# Reading a minibinder interface, mutation by mutation

Our target is a ParB-like nuclease domain-containing protein from Thermoactinomycetaceae, possibly just one domain of it.

Target sequence: MDVLTSLRRIPVGDLFLHEAHEPARLKKTCEAIQREGMLRHPILATPMDHGYLVLDGAHRLQSLRELGCSFAPVQVLERGQFVLSAWDHQVPDGEWLDHWLDRSGVICRPSSEGTSGERVIATMIRNHQRFCLLLKTDNHLEHLAVWRQLVATYSSRFKVCRLPQHPVTQTDPGMVCFQHPVWELEDLMETVLQGQVLPAGVTRFMVEGRLLNLCIPLTVLNDHELAETQWNQSLNFWRDHLRSYTEKVYLCEA

Starting design, a 64-residue minibinder: MSLQDAYRMIDDLRDGDDVEETLRRILRQASASGMNMEELYDVPMHLLVTDEAKEILRALWRAR

A model of the two together, with the target as the first chain:
Amino acid sequence: MDVLTSLRRIPVGDLFLHEAHEPARLKKTCEAIQREGMLRHPILATPMDHGYLVLDGAHRLQSLRELGCSFAPVQVLERGQFVLSAWDHQVPDGEWLDHWLDRSGVICRPSSEGTSGERVIATMIRNHQRFCLLLKTDNHLEHLAVWRQLVATYSSRFKVCRLPQHPVTQTDPGMVCFQHPVWELEDLMETVLQGQVLPAGVTRFMVEGRLLNLCIPLTVLNDHELAETQWNQSLNFWRDHLRSYTEKVYLCEA
Amino acid sequence: MSLQDAYRMIDDLRDGDDVEETLRRILRQASASGMNMEELYDVPMHLLVTDEAKEILRALWRAR
Repeated sequence: MDVLTSLRRIPVGDLFLHEAHEPARLKKTCEAIQREGMLRHPILATPMDHGYLVLDGAHRLQSLRELGCSFAPVQVLERGQFVLSAWDHQVPDGEWLDHWLDRSGVICRPSSEGTSGERVIATMIRNHQRFCLLLKTDNHLEHLAVWRQLVATYSSRFKVCRLPQHPVTQTDPGMVCFQHPVWELEDLMETVLQGQVLPAGVTRFMVEGRLLNLCIPLTVLNDHELAETQWNQSLNFWRDHLRSYTEKVYLCEA
Repeated sequence: MSLQDAYRMIDDLRDGDDVEETLRRILRQASASGMNMEELYDVPMHLLVTDEAKEILRALWRAR
């Protein structure tokens, strides 16, 4: 079974994002790709009606678009090859959070008190206490907008530490943790079809056979007449240099 | 912790980030999870870009 048969050169217009991008990270990602002349890791996507849903690589895809690439290098995954969960986010606590809570319209209620029909944006762990962040709204679009605003607020200020979700969560001193909800894939696809996105970095896709470190030259991602020939030559190179690991990961050793 | 989590943490590194703290967190979480420690060393060693970052990982590995 040749894992590289799943690696495709896909027109950037056929790829659909499900998450917001962080402007500062997008800028740095784009600068690095331009400086290096290559994309280190392929974008991950799964087929959907009229294209592909990007599972991972939002900043990389947006960077390729801004750099004028016609194609993206995509590892195409079928529904049985990944599991969708969520990341928790740990960031510095501080006055920024008090200010945001005061202005956002979000109700911060101890989790022990439950909910009364409010929409839960996320669970917050602060000073060793658990809170539900709640929004009184019937409007799904307002819910998504406030959730994106929360994440954008702290991700614009701090490097976000992504943590796998754990039944017992301990927060480092001076930090606050946001536990984001796990979505079903069908709900995610419906949201994308409605033209909406989730906050950056909240979805966690665990995949079978992720390809890493291909170092894909941008020259194979344009409309140049030799690009497809060079892409096929690259596939042969990668095929001869893949190493597999106990976890289903393929690393290119060059 | 998984190899893909470690990849994510390394890929998220930005200019000015504390590379040593990131690598310490990876090793600590992986040890607590019972990961294959040889693979955890090998994969990050290939993903780190600079020789300086690679030397940090070597030093942390020796000290564990």

The binder sits mainly on its first and third helices. Helix 1 runs from target Y245 and E247 into a region rich in arginines, including R60, R162, R204 and R210. Helix 3 lies along target R243, Y245, T246, L251 and E253. From helix 2, the binder's R25 pairs with target D172.

Every structure and binding effect here is predicted by computation, not measured. Mutations always refer to the binder, and each variant is built on, and compared with, the best design so far.

## 1. D5Q/D12W/V49D

Is D5Q/D12W/V49D likely to harm binding? Yes, the predicted loss is large. In helix 1, binder D5 forms a salt bridge with target R204, and D12 with target R25 and R162; loop residue V49 only grazes target R40. Glutamine and tryptophan cannot supply those negative charges, a plausible cause. The variant has no reliable placement, so its own contacts are unknown.

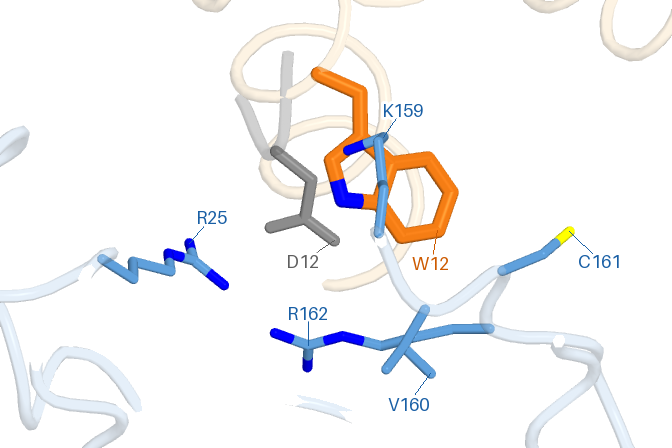
D12W laid onto the starting pose near target R25, K159 and R162, with the old side chain gray, the new one orange and target residues blue. Throughout, dashed lines are the polar contacts of just the one model drawn; the text goes by what most predictions agree on, which may be fewer bonds.

## 2. S2T/L3K

What happens to binding with S2T/L3K? It likely falls sharply. Binder S2, just before helix 1, hardly meets the target, while L3 rests against target Y245 and E247. Lysine might seem a partner for that glutamate, but it gives up leucine's branched, nonpolar surface. With no dependable pose and both mutations present, we cannot assign blame.

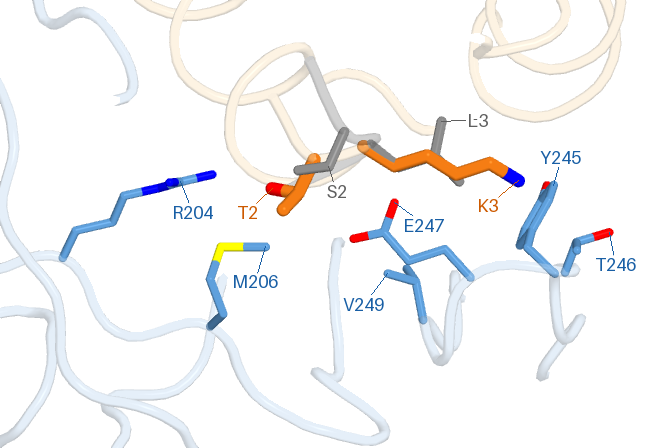
S2T and L3K laid onto the starting pose near target M206, Y245 and E247.

## 3. S2N/L3G/D5Q

Would you say S2N/L3G/D5Q pushes affinity up or down? Far down, by prediction, and the binder's position becomes uncertain. Glycine removes the side chain lying against target Y245 and tends to loosen a helix. Glutamine again forfeits the charge facing target R204. Either could matter more than the lightly engaged position 2.

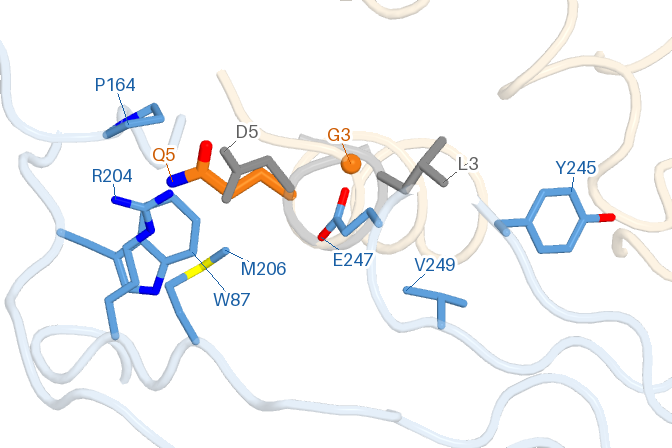
L3G and D5Q laid onto the starting pose near target W87, R204, Y245 and E247.

## 4. L3W/D15P

Does L3W/D15P raise binding? No, it is predicted to lower it, leaving no trustworthy pose. Tryptophan keeps binder position 3 nonpolar but may be too bulky beside target Y245. Proline could also distort the loop where D15 brushes target K28.

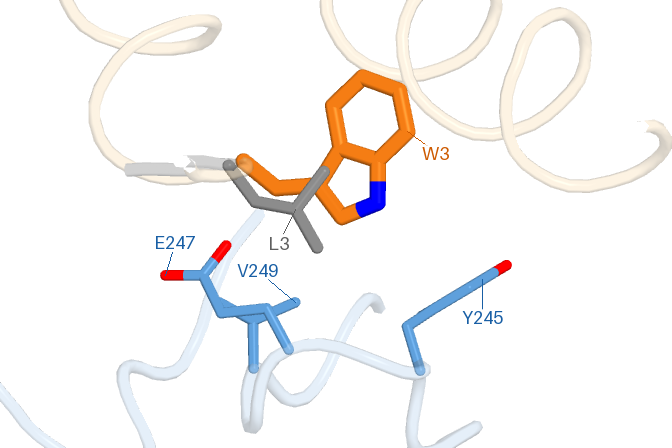
L3W beside target Y245, E247 and V249.

## 5. Y7T/D12Q

Is Y7T/D12Q likely to be harmful? Yes, severely, and no convincing complex emerges. Binder Y7, in helix 1, lies against target H41, R210 and L212 and hydrogen-bonds to R60. Threonine is probably too short to do the same. Glutamine at 12, though polar, cannot replace the salt bridges to target R25 and R162.

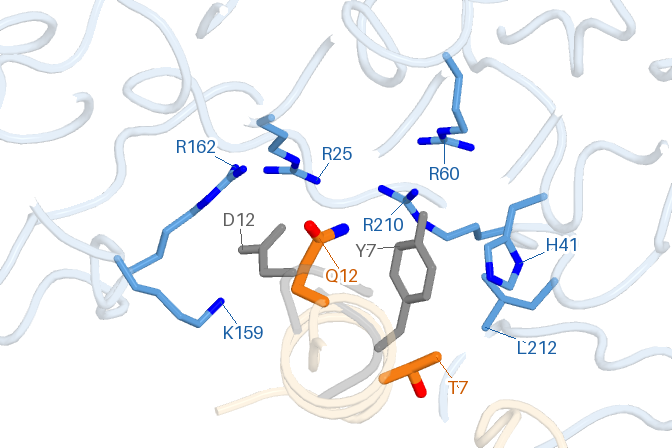
Y7T and D12Q laid onto the starting pose near target R25, H41, R60, R162 and R210.

## 6. Q4R/D42R

What becomes of binding with Q4R/D42R? It likely drops steeply. Binder Q4, in helix 1, hydrogen-bonds to target R210, E247 and the backbone of V207. D42, in helix 3, pairs with target R243 and hydrogen-bonds to Y245. The new pose is unresolved, but each new arginine would face a target arginine, suggesting repulsion.

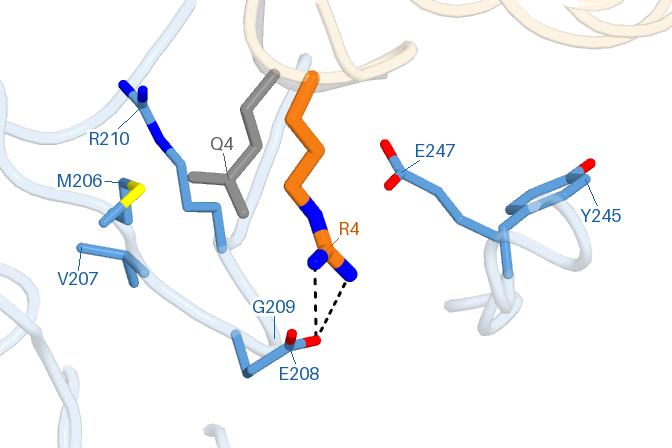
Q4R beside target V207, R210 and E247.

## 7. R25N/E39L

Which way do you think R25N/E39L moves affinity? Strongly down, in the prediction, with no settled pose. Binder R25 touches target C161 and pairs with D172; asparagine is shorter and uncharged. E39, in helix 3, hydrogen-bonds to both the side chain and backbone of target T246, which leucine's side chain cannot do.

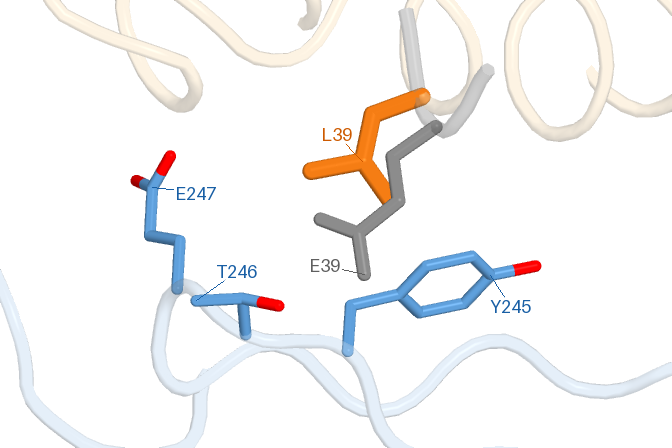
E39L laid onto the starting pose near target Y245, T246 and E247.

## 8. Q4A/D42N

Can you say whether Q4A/D42N raises binding? It doesn't; computed binding is far weaker and the placement unreliable. Neither mutation adds a positive charge, so repulsion cannot be the whole story at these positions. Alanine lacks the amide that bonds to target V207 and R210, and asparagine lacks the charge for target R243. The original interactions themselves may be what matters.

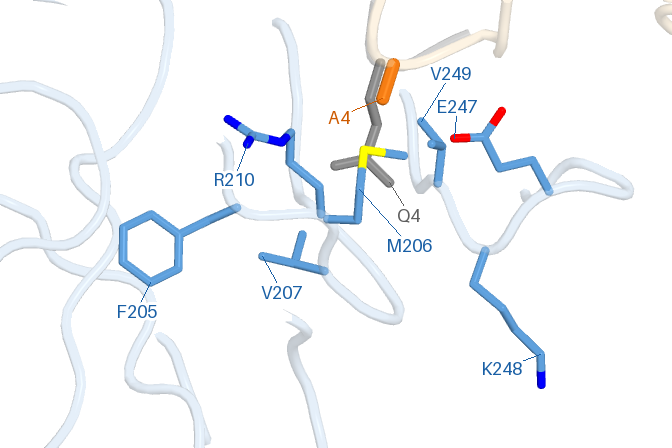
Q4A laid onto the starting pose near target V207, R210 and E247.

## 9. L3K/Q4M/D12T

Is L3K/Q4M/D12T likely to hurt binding? Yes, greatly, and the binder cannot be placed with confidence. Helix 1 gives up its leucine against target Y245, its amide beside target R210 and its acid facing target R25 and R162. Their separate costs remain unknown.

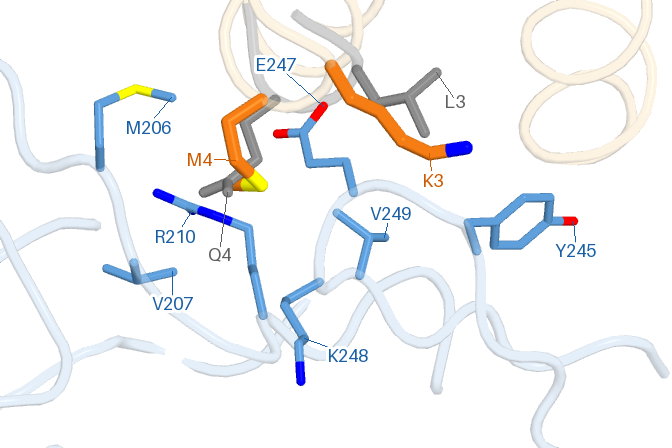
L3K and Q4M laid onto the starting pose near target V207, R210, Y245 and E247.

## 10. Q4M/L47E

What happens to binding with Q4M/L47E? It likely goes down, again without a credible pose. Methionine roughly matches glutamine's length but not its hydrogen bonding. In helix 3, glutamate replaces a leucine resting against target N213, so that mutation may contribute too. The starting design remains the best so far.

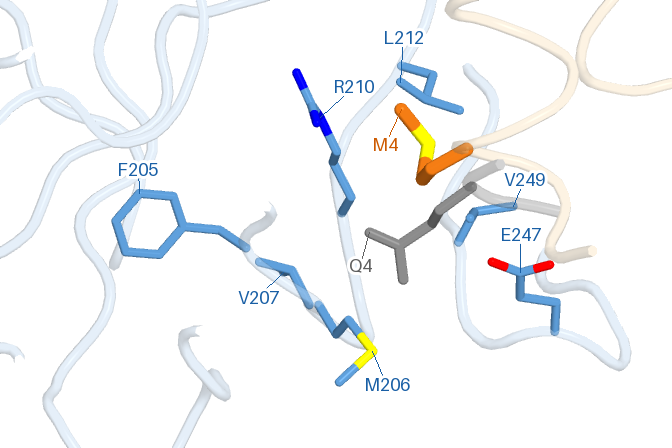
Q4M beside target V207, R210 and E247.

## 11. R8Y/L13M

Would you expect R8Y/L13M to push affinity up or down? Up, by a large predicted margin. Binder R8, in helix 1, has a salt bridge to target D56 but sits close to target R25, R60, R162 and R210, all positive like itself. Y8 is neutral, nestles against target D56, W87 and R210, and hydrogen-bonds to R210 and the backbone of F205. Relieving repulsion while filling the site plausibly outweighs the lost salt bridge.

Binder Y7 also gains a hydrogen bond to target D56, while Q4 and V43 gain contact with target M206 and L251, respectively. Loop residue 13 stays peripheral, which points toward Y8 as the cause without proving it. Both mutations are carried forward.

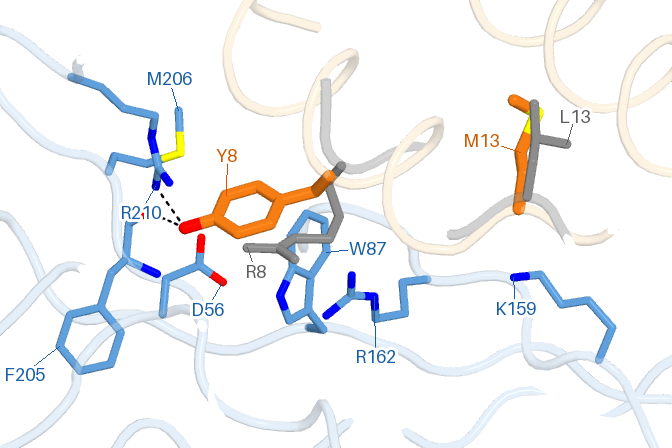
R8Y and L13M with target D56, W87, K159, F205 and R210.

## 12. S2T/R14M/Q29E

Does S2T/R14M/Q29E raise binding? It does, according to the prediction. Binder R14, in the loop after helix 1, now lies against target K159. M14 instead settles against target A24, R25 and K28, where an uncharged chain can plausibly touch basic side chains without repulsion. Binder D12 gains a backbone hydrogen bond to target R25.

Binder T2 makes firmer contact with target M206, while position 29 in helix 2 loses its faint touch on target L163. The credit cannot be divided, and all three mutations join the best design so far.

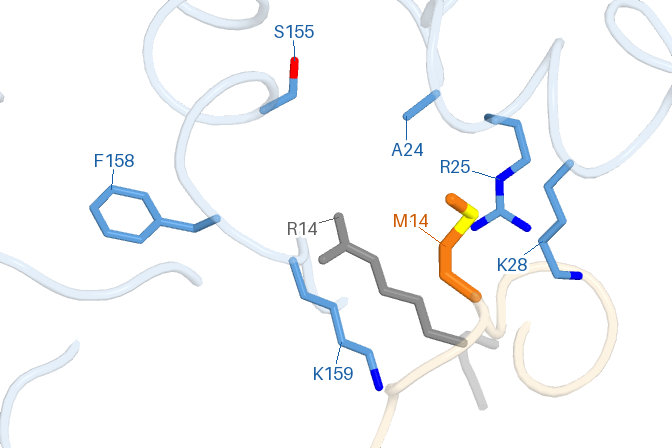
R14M with target A24, R25, K28 and K159.

## 13. D15N/E39D

Is D15N/E39D likely to be harmful? Yes, predicted binding weakens. Binder position 15 only skims target K28 either way. D39 keeps its charge and its contact with target Y245 but loses the hydrogen bonds to T246, probably because it is a carbon shorter. Backbone hydrogen bonds from binder D11 and D12 to target R25, and from M13 to target K28, disappear too, so the loop may share responsibility.

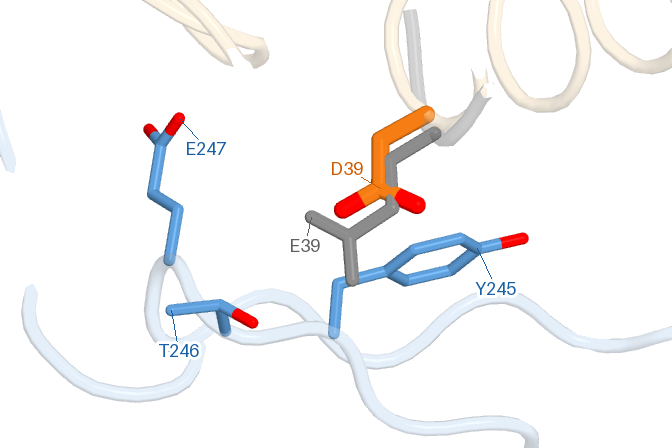
E39D beside target Y245, T246 and E247.

## 14. D11E/H46R/E55R

What does D11E/H46R/E55R do to binding? It likely lowers it a great deal. In helix 1, binder position 11 keeps its backbone bond to target R25. In helix 3, R46 lies against target L251 and E253 as histidine does, adding a hydrogen bond to the E253 backbone. Position 55, in helix 4, has no lasting target contact either way. Binder V43 loses touch with target L251, but the contacts hardly explain so large a fall.

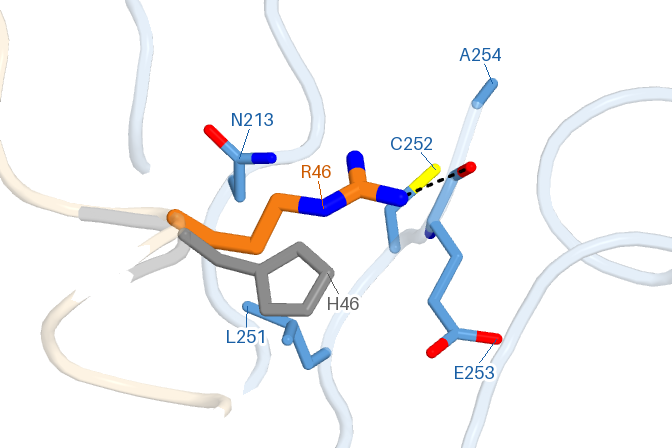
H46R with target N213, L251 and E253.

## 15. D11E/H46R

In your view, does D11E/H46R alone move affinity up or down? Down, in the prediction, though less than with E55R included. That suggests E55R carries a cost, perhaps through overall charge or the binder's fold. Binder E11 keeps its backbone bond to target R25, and R46 forms a salt bridge with target E253. The contacts leave the decline unexplained: an added salt bridge need not mean a better design.

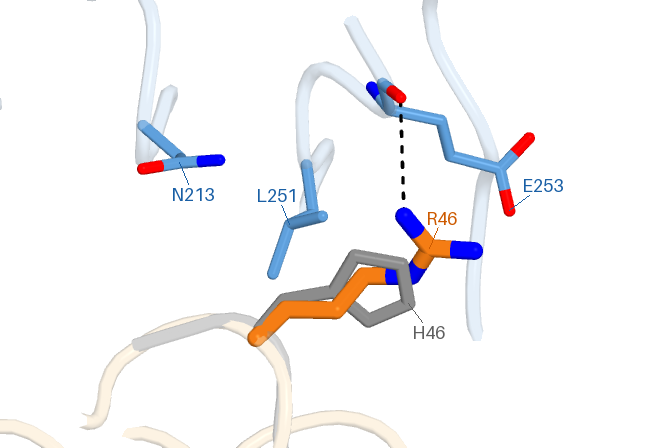
H46R near target L251 and E253.

## 16. D11E/E21A

Does D11E/E21A strengthen binding? No, it is predicted to weaken it greatly. Here binder E11 pairs with target R60 but also approaches the like-charged D56, and both E11 and D12 lack their backbone bonds to target R25. Position 21, in helix 2, stays off the interface. All three D11E variants fare worse, but only this one shows that rearrangement, so it cannot be a general explanation.

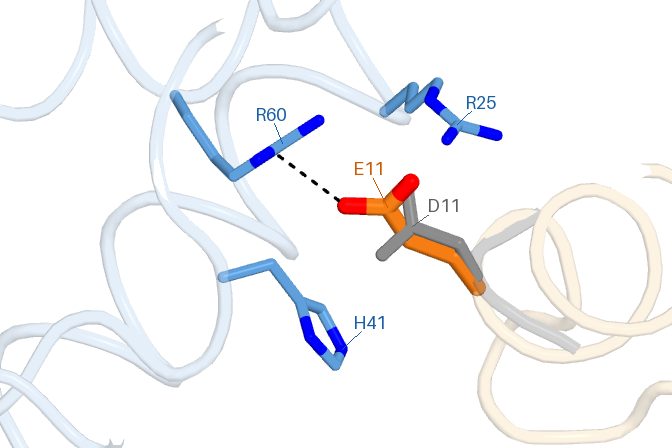
D11E with target R25, H41 and R60.

## 17. Q4F/D11R/D42A

Is Q4F/D11R/D42A likely to damage binding? Yes, heavily, with no reliable pose remaining. Phenylalanine cannot reproduce binder Q4's side-chain hydrogen bonds, arginine at 11 brings positive charge toward target R25, and alanine at 42 abandons the salt bridge to target R243. Any of these could contribute.

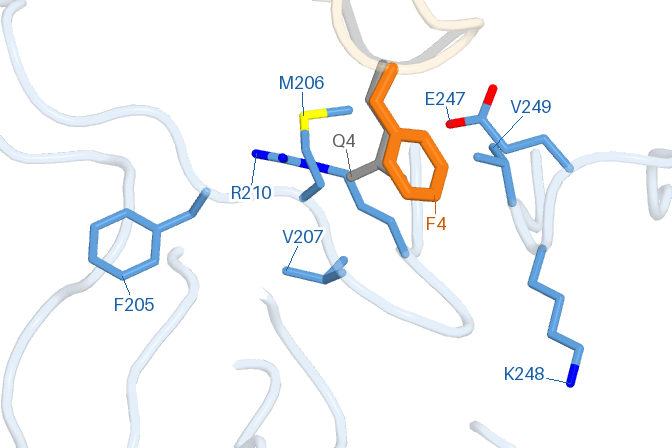
Q4F laid onto the earlier design's pose near target M206, V207, R210 and E247.

## 18. N36P/H46R

What happens to binding with N36P/H46R? It likely declines sharply. Binder N36, in the loop before helix 3, brushes target T246, whereas proline makes no lasting contact. R46 again bonds to the backbone of target E253. Binder D17, E39 and V43 lose their packing against target K159, T246 and L251, respectively. Proline, arginine or both may be shifting how the binder sits.

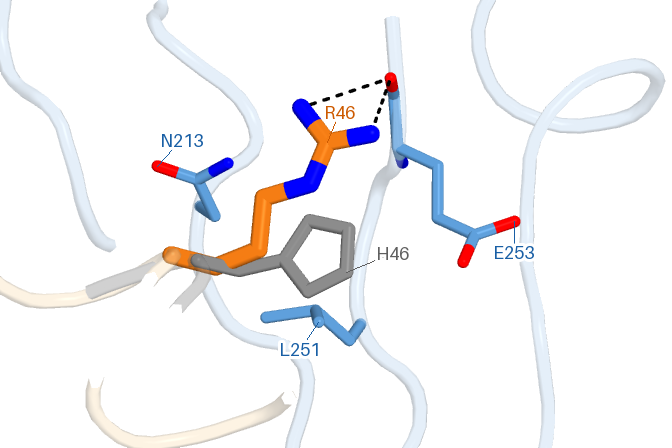
H46R beside target N213, L251 and E253.

## What the target wants

The best design overall is variant 12, which carries S2T/R8Y/L13M/R14M/Q29E. Its predicted binding is far better than the start's, and its interface is modelled with confidence.

Final sequence: MTLQDAYYMIDDMMDGDDVEETLRRILREASASGMNMEELYDVPMHLLVTDEAKEILRALWRAR

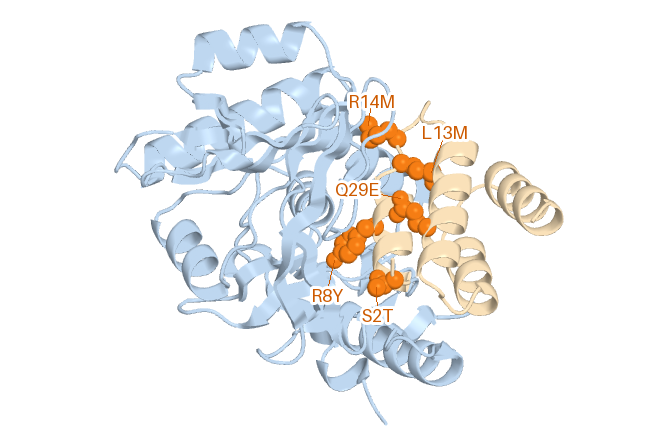
The final complex, with the target pale blue, the binder pale orange and the side chains that differ from the start as orange spheres.

Since mutations come in groups, the preference at any one position is an inference. On helix 1, the predictions favor a medium-sized nonpolar L3 against target Y245, and the amide of Q4 among target V207, R210 and E247. They favor tyrosines at 7 and 8, which combine ring packing with hydrogen bonds around target D56 and R210. Aspartates at 5 and 12 answer the target's arginines, and an uncharged M14 suits the surface of target A24, R25 and K28.

On helix 2, the predictions favor keeping binder R25 opposite target D172. On helix 3, they favor an acid long enough to reach target T246 at 39, an acid for target R243 at 42, and nonpolar V43 against target Y245 and L251. Designs keeping D11 and H46 also fare better, for less evident reasons.

The predictions argue against placing positive charge among the target's arginines, stripping or shortening the polar side chains that anchor the helices, and possibly putting proline in the loops. Above all, they favor judging a salt bridge together with the charges and packing around it.